# Designing a minibinder against a PRC-barrel protein

The target is a PRC-barrel domain-containing protein from Candidatus Woesearchaeota.

Target sequence: MKNISETYDMKVFTDQGAYFGDVNEAMVTATKVTGWRIKATRGSYLTRVIQNAKGVIVPHQLVQSIGDIMIINKAAVPSTREDDGQEQVDMTEHPSED

Starting binder sequence: GNLNFDGYLKPLYAFAITNLLIAGTAAVEFEPSVTDEDAEEIIRRARQRARRRNLEFDATYVRDEDGTLTISFRRRQ

Co-folded model of the target and the binder:
């Protein structure tokens, strides 16, 4: 369990263990956290895979856990393959959710 | 160097499409060297790729005071 202030600069990893970036800030409404601004850092996956990216917004629904590190669903992660099988796993063109 | 819209930005298009399908939104922040024209081309190419998935979206870009350019995508209802 973490206060939002404790998430500043928290390291973000994918559920496959890749270092994705660092938390810059939480995005909130009056009632809830909606997303996370994740900054690209030296050595981060974001820096390597999106040319000239400073960061991305990850929707809160794609955050799996927040503890000493943040874990995000691999679906929130850019792919280096043109036709990525991970992109097609459970979330094809048919965006129904459970 | 110039952006490579077909090569080095393919992960960006995949990111946008996947996040649009899962969460209905996506956003990427870029360094100031990314021009408004670059952002427009990125959106155009994302739309071409999304069309193959029957995915419609709205996109905007804004530039902050520090020069950061943010492209935001929202799935069309």
């Amino acid at each position: 369990m973490k206060n939002i202030s404790e998430t500043y600069d928290m390291k973000v990893f994918t559920d496959q263990g890749a270092y994705f970036g660092d938390v810059n800030e939480a995005m909130v409404t009056a009632t809830k956290v909606t997303g996370w601004r994740i900054k690209a850092t030296r050595g981060s996956y974001l820096t390597r895979v999106i040319q000239n990216a400073k960061g991305v917004i990850v929707p809160h629904q794609l955050v799996q856990s927040i503890g000493d590190i943040m874990i995000i669903n691999k679906a929130a992660v850019p792919s280096t393959r043109e036709d990525d099988g991970q992109e097609q796993v459970d979330m094809t063109e048919h965006p129904s959710e459970d | 160097g110039n952006l490579n819209f077909d090569g080095y930005l393919k992960p960006l298009y995949a990111f946008a499409i996947t996040n649009l399908l899962i969460a209905g939104t996506a956003a990427v922040e870029f360094e100031p060297s990314v021009t408004d024209e670059d952002a427009e081309e990125i959106i155009r190419r994302a739309r071409q790729r999304a069309r193959r998935r029957n995915l419609e979206f709205d996109a905007t870009y804004v530039r902050d005071e520090d020069g950061t350019l943010t492209i935001s995508f929202r799935r069309r209802q």

All structures and binding outcomes here are computed predictions, with none measured.

## Trial 1: E29I + F30L

Both mutations lie in the binder's first strand. E29 forms a salt bridge with target R37 and backbone hydrogen bonds with target K54 and G55, while F30 rests against target I50 and N52.

The variant ranks better and becomes the working design. I29 gives up the salt bridge but keeps the backbone bonds and still lies against R37, and L30 meets target A53. Isoleucine favors strands and may steady this pairing, though either mutation could supply the gain.

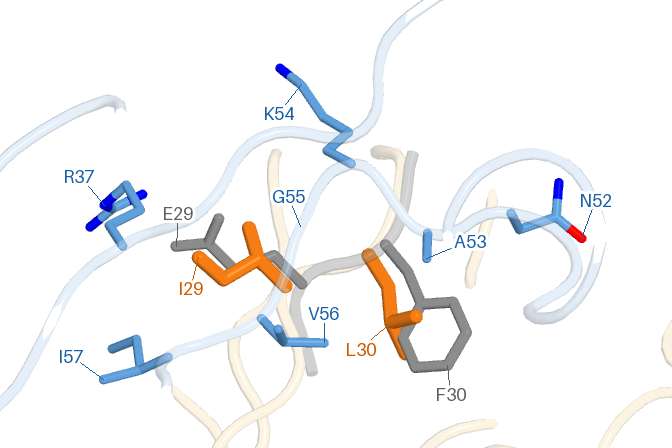
E29I + F30L near target R37 and N52 to I57, with old side chains gray, new ones orange and target residues blue. Each close-up shows one of several predicted models, with close polar atoms joined by dashes; the discussion ignores those that don't recur across predictions.

## Trial 2: A27G + L30R

In the same strand, A27 touches target I57 and pairs with its backbone, and L30 contacts target A53.

The pair ranks far worse, and no reliable binding arrangement is predicted. Glycine may loosen the strand, while arginine puts a charge where a hydrophobic side chain sat.

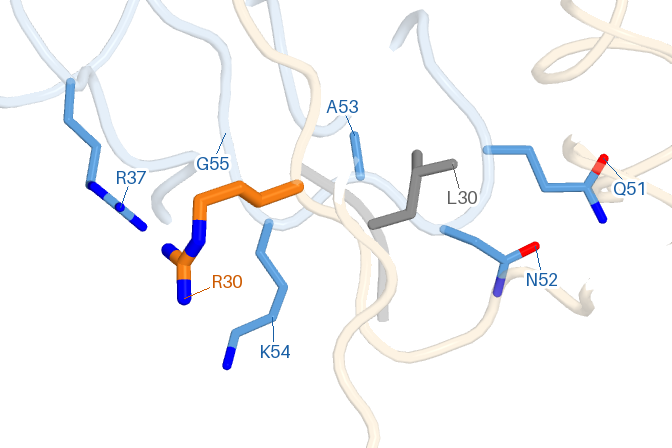
L30R overlaid on the earlier design's pose, near target R37 and Q51 to G55.

## Trial 3: N2W + L30P

N2, in the binder's opening loop, only grazes target Q51. L30 sits beside target A53.

This variant ranks far worse, with its placement on the target uncertain. Proline is the likelier cause, since it lacks an amide hydrogen and tends to distort strands, but tryptophan is not tested separately.

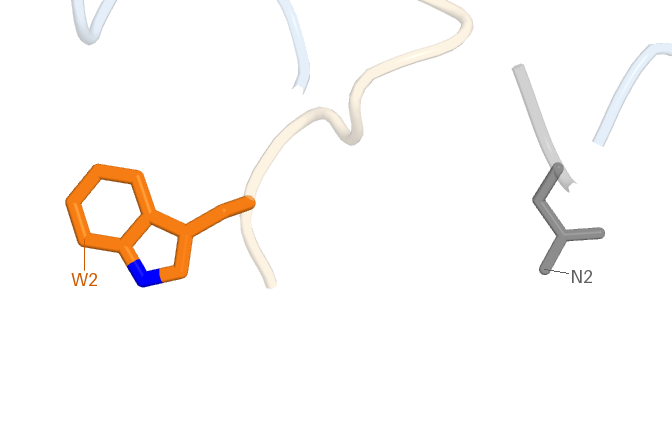
N2W overlaid on the earlier design's pose, with no target residue close enough to draw.

## Trial 4: A23S + E31I

A23, in the first helix, touches target P59. E31, in the loop after the first strand, contacts target N52 and K54 and hydrogen-bonds to N52, partly through the backbone.

The design ranks far worse and yields no dependable model of the complex. Branched isoleucine may fit the loop poorly, or serine may weaken the helix.

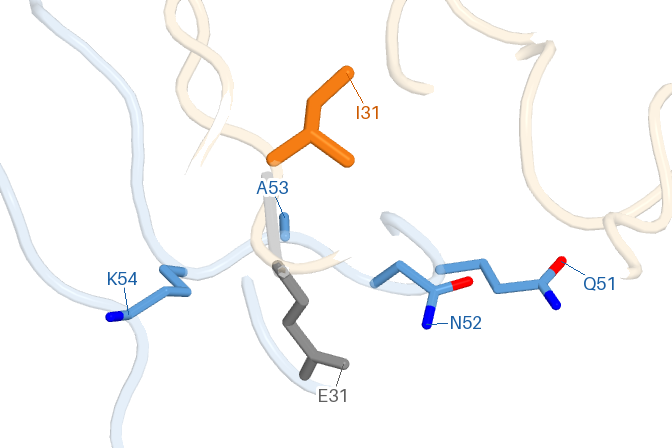
E31I overlaid on the earlier design's pose, near target Q51 to K54.

## Trial 5: L12H + R49M + R53Q

L12, in the first helix, leans on target I50. The binder's R49 and R53, in the second helix, make no lasting target contact in the working design.

The ranking is about the same, so the working design stays. The binder shifts, and H12 keeps the I50 contact while hydrogen-bonding to the backbone of target Q51. M49 and Q53 remain unengaged. An added hydrogen bond need not improve a design.

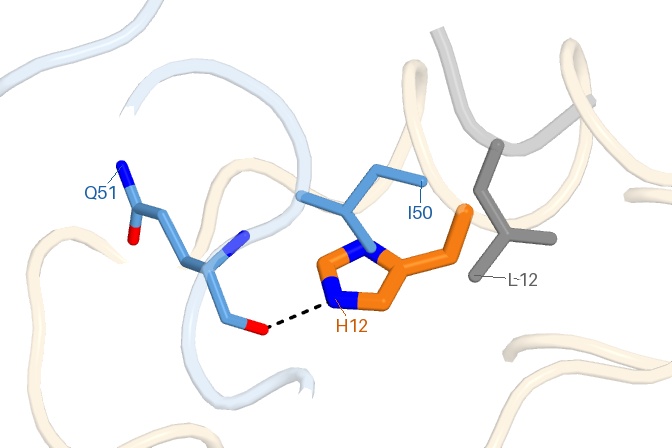
L12H beside target I50 and Q51.

## Trial 6: F15L + N19H + E31A

In the first helix, F15 contacts target V56, A76 and P78, while N19 only skims target P59, L62, A75 and A76. Loop residue E31 lies against target N52 and K54.

This combination ranks better, and all three mutations are carried forward. L15 retains V56 and P78. H19 settles against P59 and A76 and hydrogen-bonds to the A76 backbone. A31 loses a hydrogen bond to N52 but preserves the backbone pairing. Histidine's longer reach is a plausible benefit, although its contribution is not isolated.

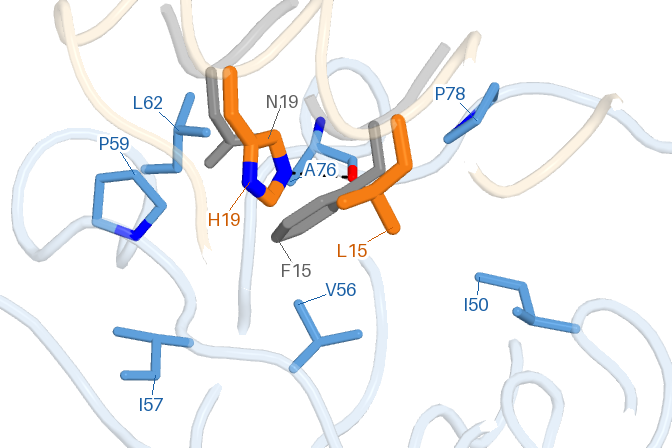
N19H and F15L near target V56, P59, L62, A76 and P78.

## Trial 7: P11S + A27I + A31V

P11, in the first helix, touches target V49. A27 and A31 pair with the backbones of target I57 and N52, respectively.

The variant ranks worse. Those contacts survive and S11 adds a hydrogen bond to the V49 backbone, but binder I29 loses target V56. Bulkier neighbors may disturb how the strand sits, which would also fit the result with isoleucine at 31.

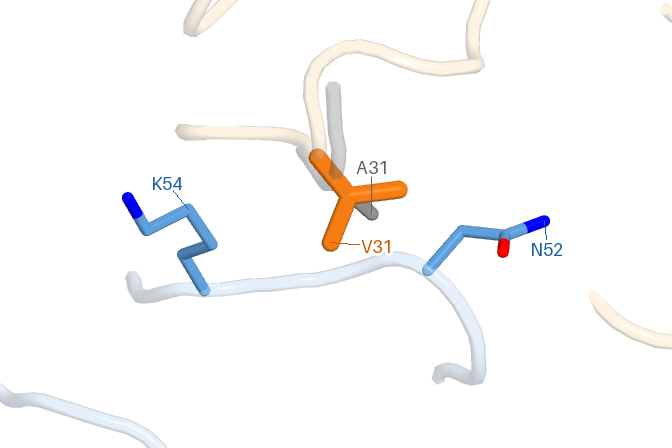
A31V beside target N52 and K54.

## Trial 8: K10L + A23G

Both positions are in the first helix. K10 has no stable target partner, and A23 contacts target P59.

The variant ranks level with the working design and is not adopted. L10 finds no partner either, G23 only brushes target P59 and Q61, and binder H19 gains target V58. The methyl group at 23 appears dispensable in this combination.

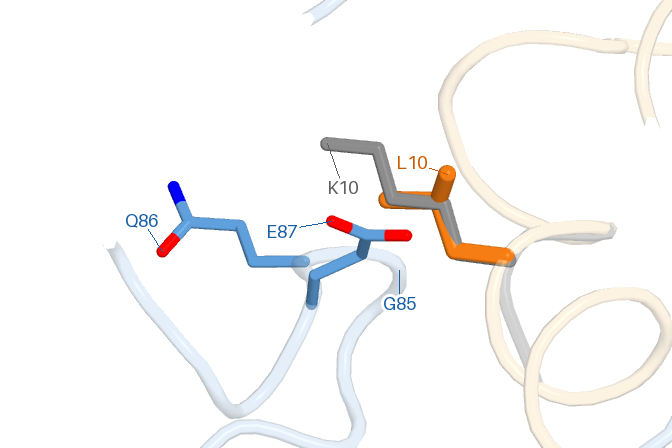
K10L near target G85, Q86 and E87, with the old binder overlaid on the new pose.

## Trial 9: H19I + I22W

H19 contacts target P59 and A76 and hydrogen-bonds to the A76 backbone. One helical turn along, I22 rests on target L62.

Together these mutations rank far worse. I19 touches P59 and L62, but its side chain cannot form the hydrogen bond. W22 reaches target A75 and makes a backbone hydrogen bond to target Q61, while binder I29 loses target V56. The missing histidine bond, the bulky tryptophan or both may be responsible.

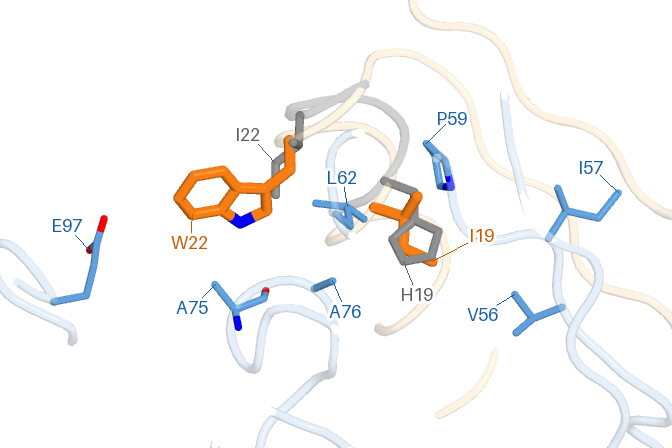
H19I + I22W near target V56, P59, L62, A75 and A76.

## Trial 10: L15G + T68S

L15 extends from the first helix to target V56 and P78. T68, in the third strand, makes only glancing contact with target K54.

The result ranks far worse. G15 loses V56 and scarcely reaches P78. Although S68 gains a hydrogen bond to K54 and binder D66 a salt bridge with it, glycine probably leaves a hydrophobic gap and weakens the helix.

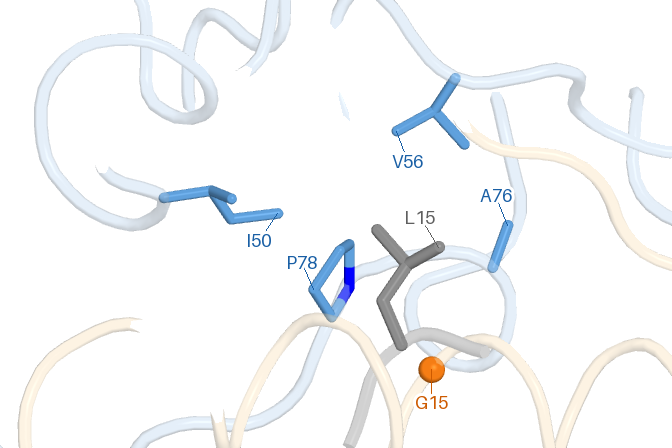
L15G near target I50, V56, A76 and P78.

## Trial 11: V28A + I29L

In the first strand, V28 lightly touches target G55 and V56. I29 contacts target R37, K54, G55 and V56.

This pair ranks worse. A28 stays marginal, and L29 keeps the backbone bonds but loses V56. Both replacements favor strands less than the residues they displace, so the cost could come from strand stability as well as fit.

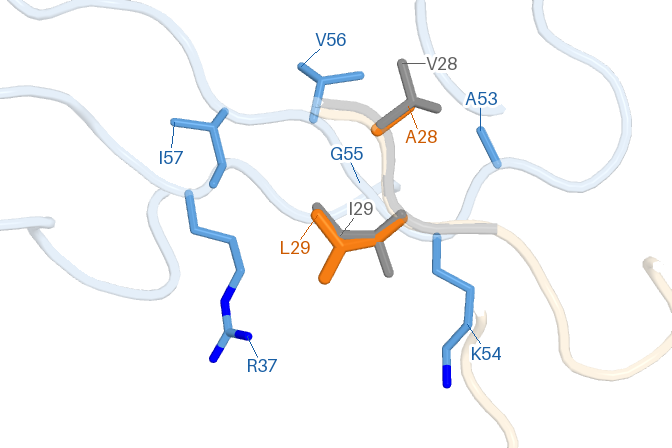
V28A + I29L near target R37 and A53 to I57.

## Trial 12: L15I + L30W

Helix residue L15 contacts target V56 and P78, and strand residue L30 meets target A53.

The variant ranks far worse. I15 holds P78 but loses V56, as glycine did, suggesting that shape matters along with hydrophobicity. W30 adds target N52, yet its large ring may be hard to accommodate.

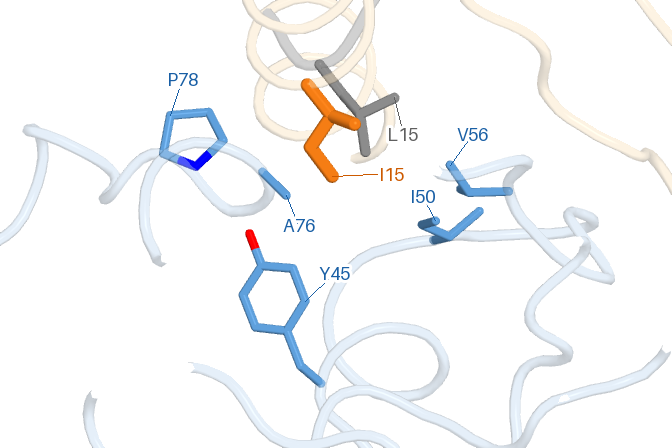
L15I near target Y45, I50, V56, A76 and P78.

## Trial 13: L9I + I29V + A31S

L9, in the first helix, grazes target Q51. I29 spans target R37 and K54 to V56, and A31 adjoins target N52 and K54.

These mutations rank far worse, and the binder changes position. I9 has no consistent contact, while S31 keeps alanine's partners. V29 retains its backbone bonds but no longer nestles against K54 or V56. Valine also favors strands, so its shorter reach is a more plausible problem, though the other mutations may contribute.

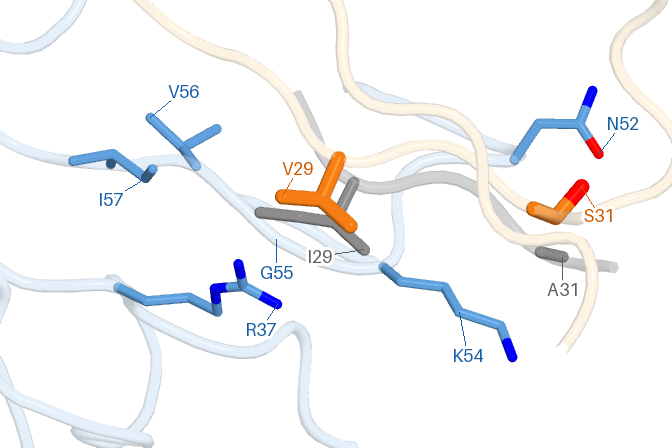
I29V + A31S near target R37, N52 and K54 to I57.

## Trial 14: Y8P + T18N

Both residues lie in the first helix and make only faint contacts, Y8 with target Q51 and T18 with target A75.

The variant ranks better and takes over as the working design. P8 sits against Q51, and N18 hydrogen-bonds to the A75 backbone. Proline is often well tolerated near the start of a helix, and asparagine's amide suits an exposed backbone group. Either or both may help.

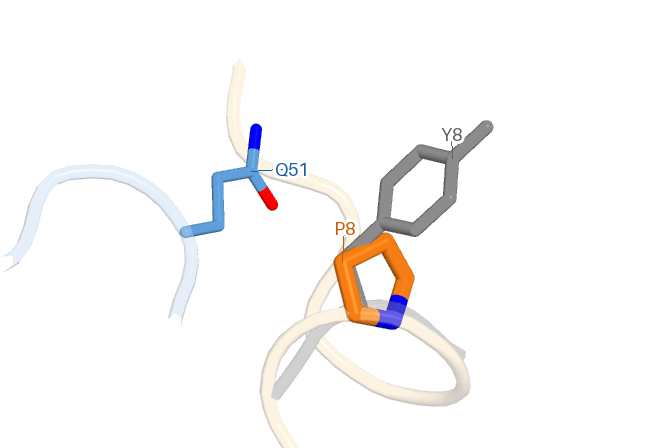
Y8P beside target Q51.

## Trial 15: L9N + I22F + V34M

In the first helix, L9 brushes target Q51 and I22 contacts target L62. V34, in the loop after the first strand, touches target N52.

The design ranks far worse. N9 hydrogen-bonds to N52, M34 keeps its N52 contact, and F22 adds target A75. However, the binder shifts, and its L3 and P8 both lose Q51. As with tryptophan, an aromatic ring at 22 may be too bulky.

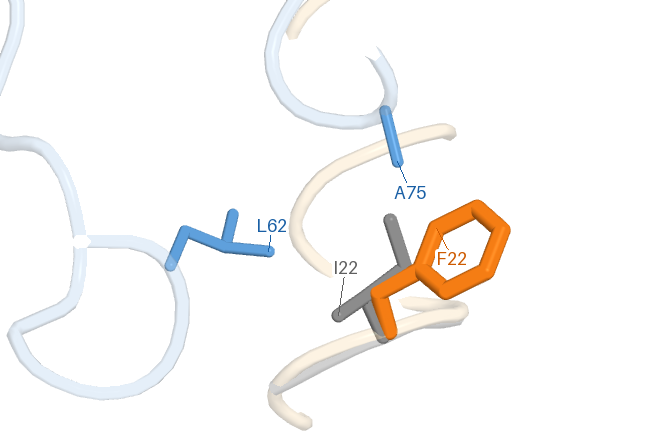
I22F near target L62 and A75, with the old binder overlaid on the new pose.

## Trial 16: A27N + V34H

A27 pairs with target I57 along the strand, and loop residue V34 rests against target N52.

The variant ranks worse. N27 preserves the I57 pairing, but H34 hardly reaches N52, and binder A31 loses its backbone bond and other contact with that residue. Loosening this end of the pairing may outweigh the contacts gained by binder L12 and L15.

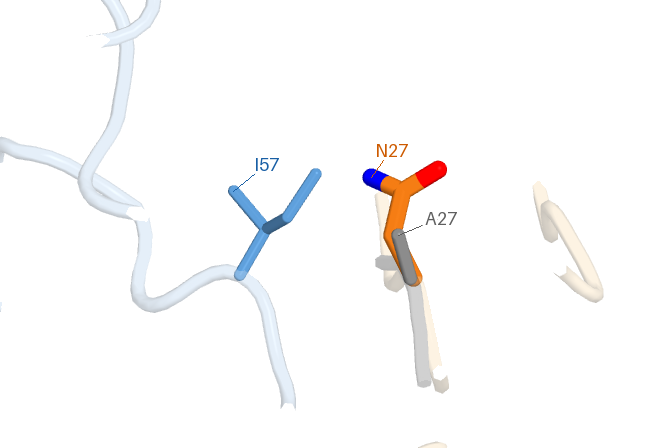
A27N beside target I57.

## Trial 17: P11F + A27Q + I29R

P11 touches target V49 from the first helix. In the strand, A27 pairs with target I57, and I29 lies against target R37 and K54 to V56.

This combination ranks far worse. F11 adds target S79 and T80, and Q27 keeps the I57 pairing. R29 retains its backbone bonds but loses V56 and brings a positive charge close to R37, making repulsion a likely contributor.

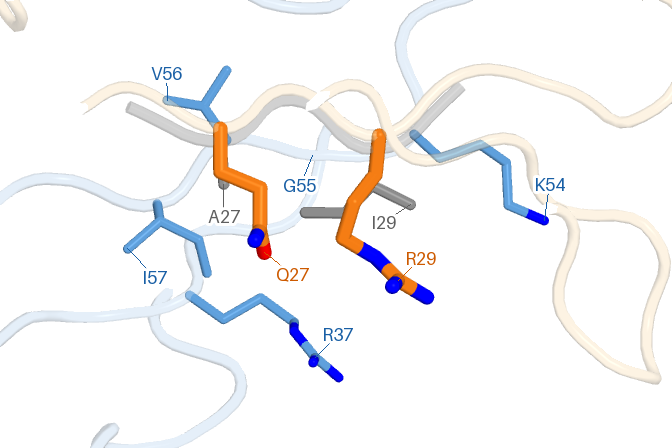
I29R + A27Q near target R37 and K54 to I57.

## The resulting design

The best design comes from trial 14 and carries Y8P + F15L + T18N + N19H + E29I + F30L + E31A. It ranks far better than the starting binder, and its interface is predicted with confidence.

Final binder sequence: GNLNFDGPLKPLYALAINHLLIAGTAAVILAPSVTDEDAEEIIRRARQRARRRNLEFDATYVRDEDGTLTISFRRRQ

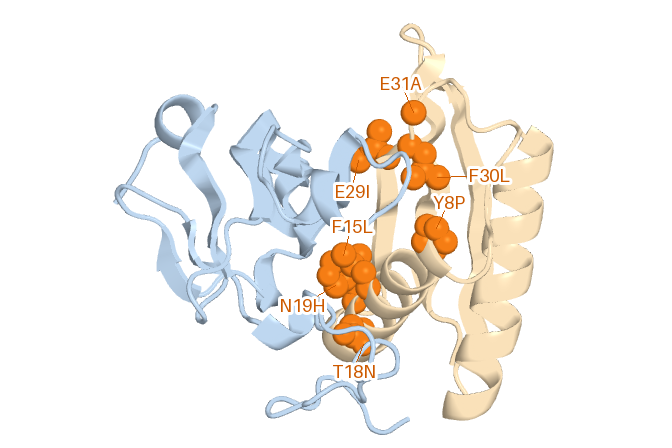
The final complex, with the target pale blue, the binder pale orange and side chains that differ from the start as orange spheres.

## What this target wants from a binder

The predictions favor a strand paired with the target backbone, supported by a closely fitting helix. Since mutations were tested in groups, each single-position preference is an inference.

Along the strand and its adjoining loop, binder positions 27, 29 and 31 pair with target I57, G55, K54 and N52. The favored pattern is alanine at 27 and 31, with isoleucine at 29 reaching from target R37 to V56. Leucine suits 30, and valine at 34 supports the contact with target N52.

On the helix, the models favor leucine at 15 against target F20, V56 and P78, and isoleucine at 22 against target L62. Between them, asparagine at 18 and histidine at 19 hydrogen-bond to the backbones of target A75 and A76. Binder P8, P11 and L12 cover target Q51, V49 and I50, respectively. Positions 10, 49 and 53 appear tolerant of change.

The predictions argue against glycine at 15 or 27, isoleucine at 15, aromatic rings at 22, proline, arginine or tryptophan at 30, branched side chains at 31, and positive charge beside target R37. Extra contacts often appear in designs that rank worse, so preserving the strand pairing and the fit around target V56 seems the better guide to predicted binding.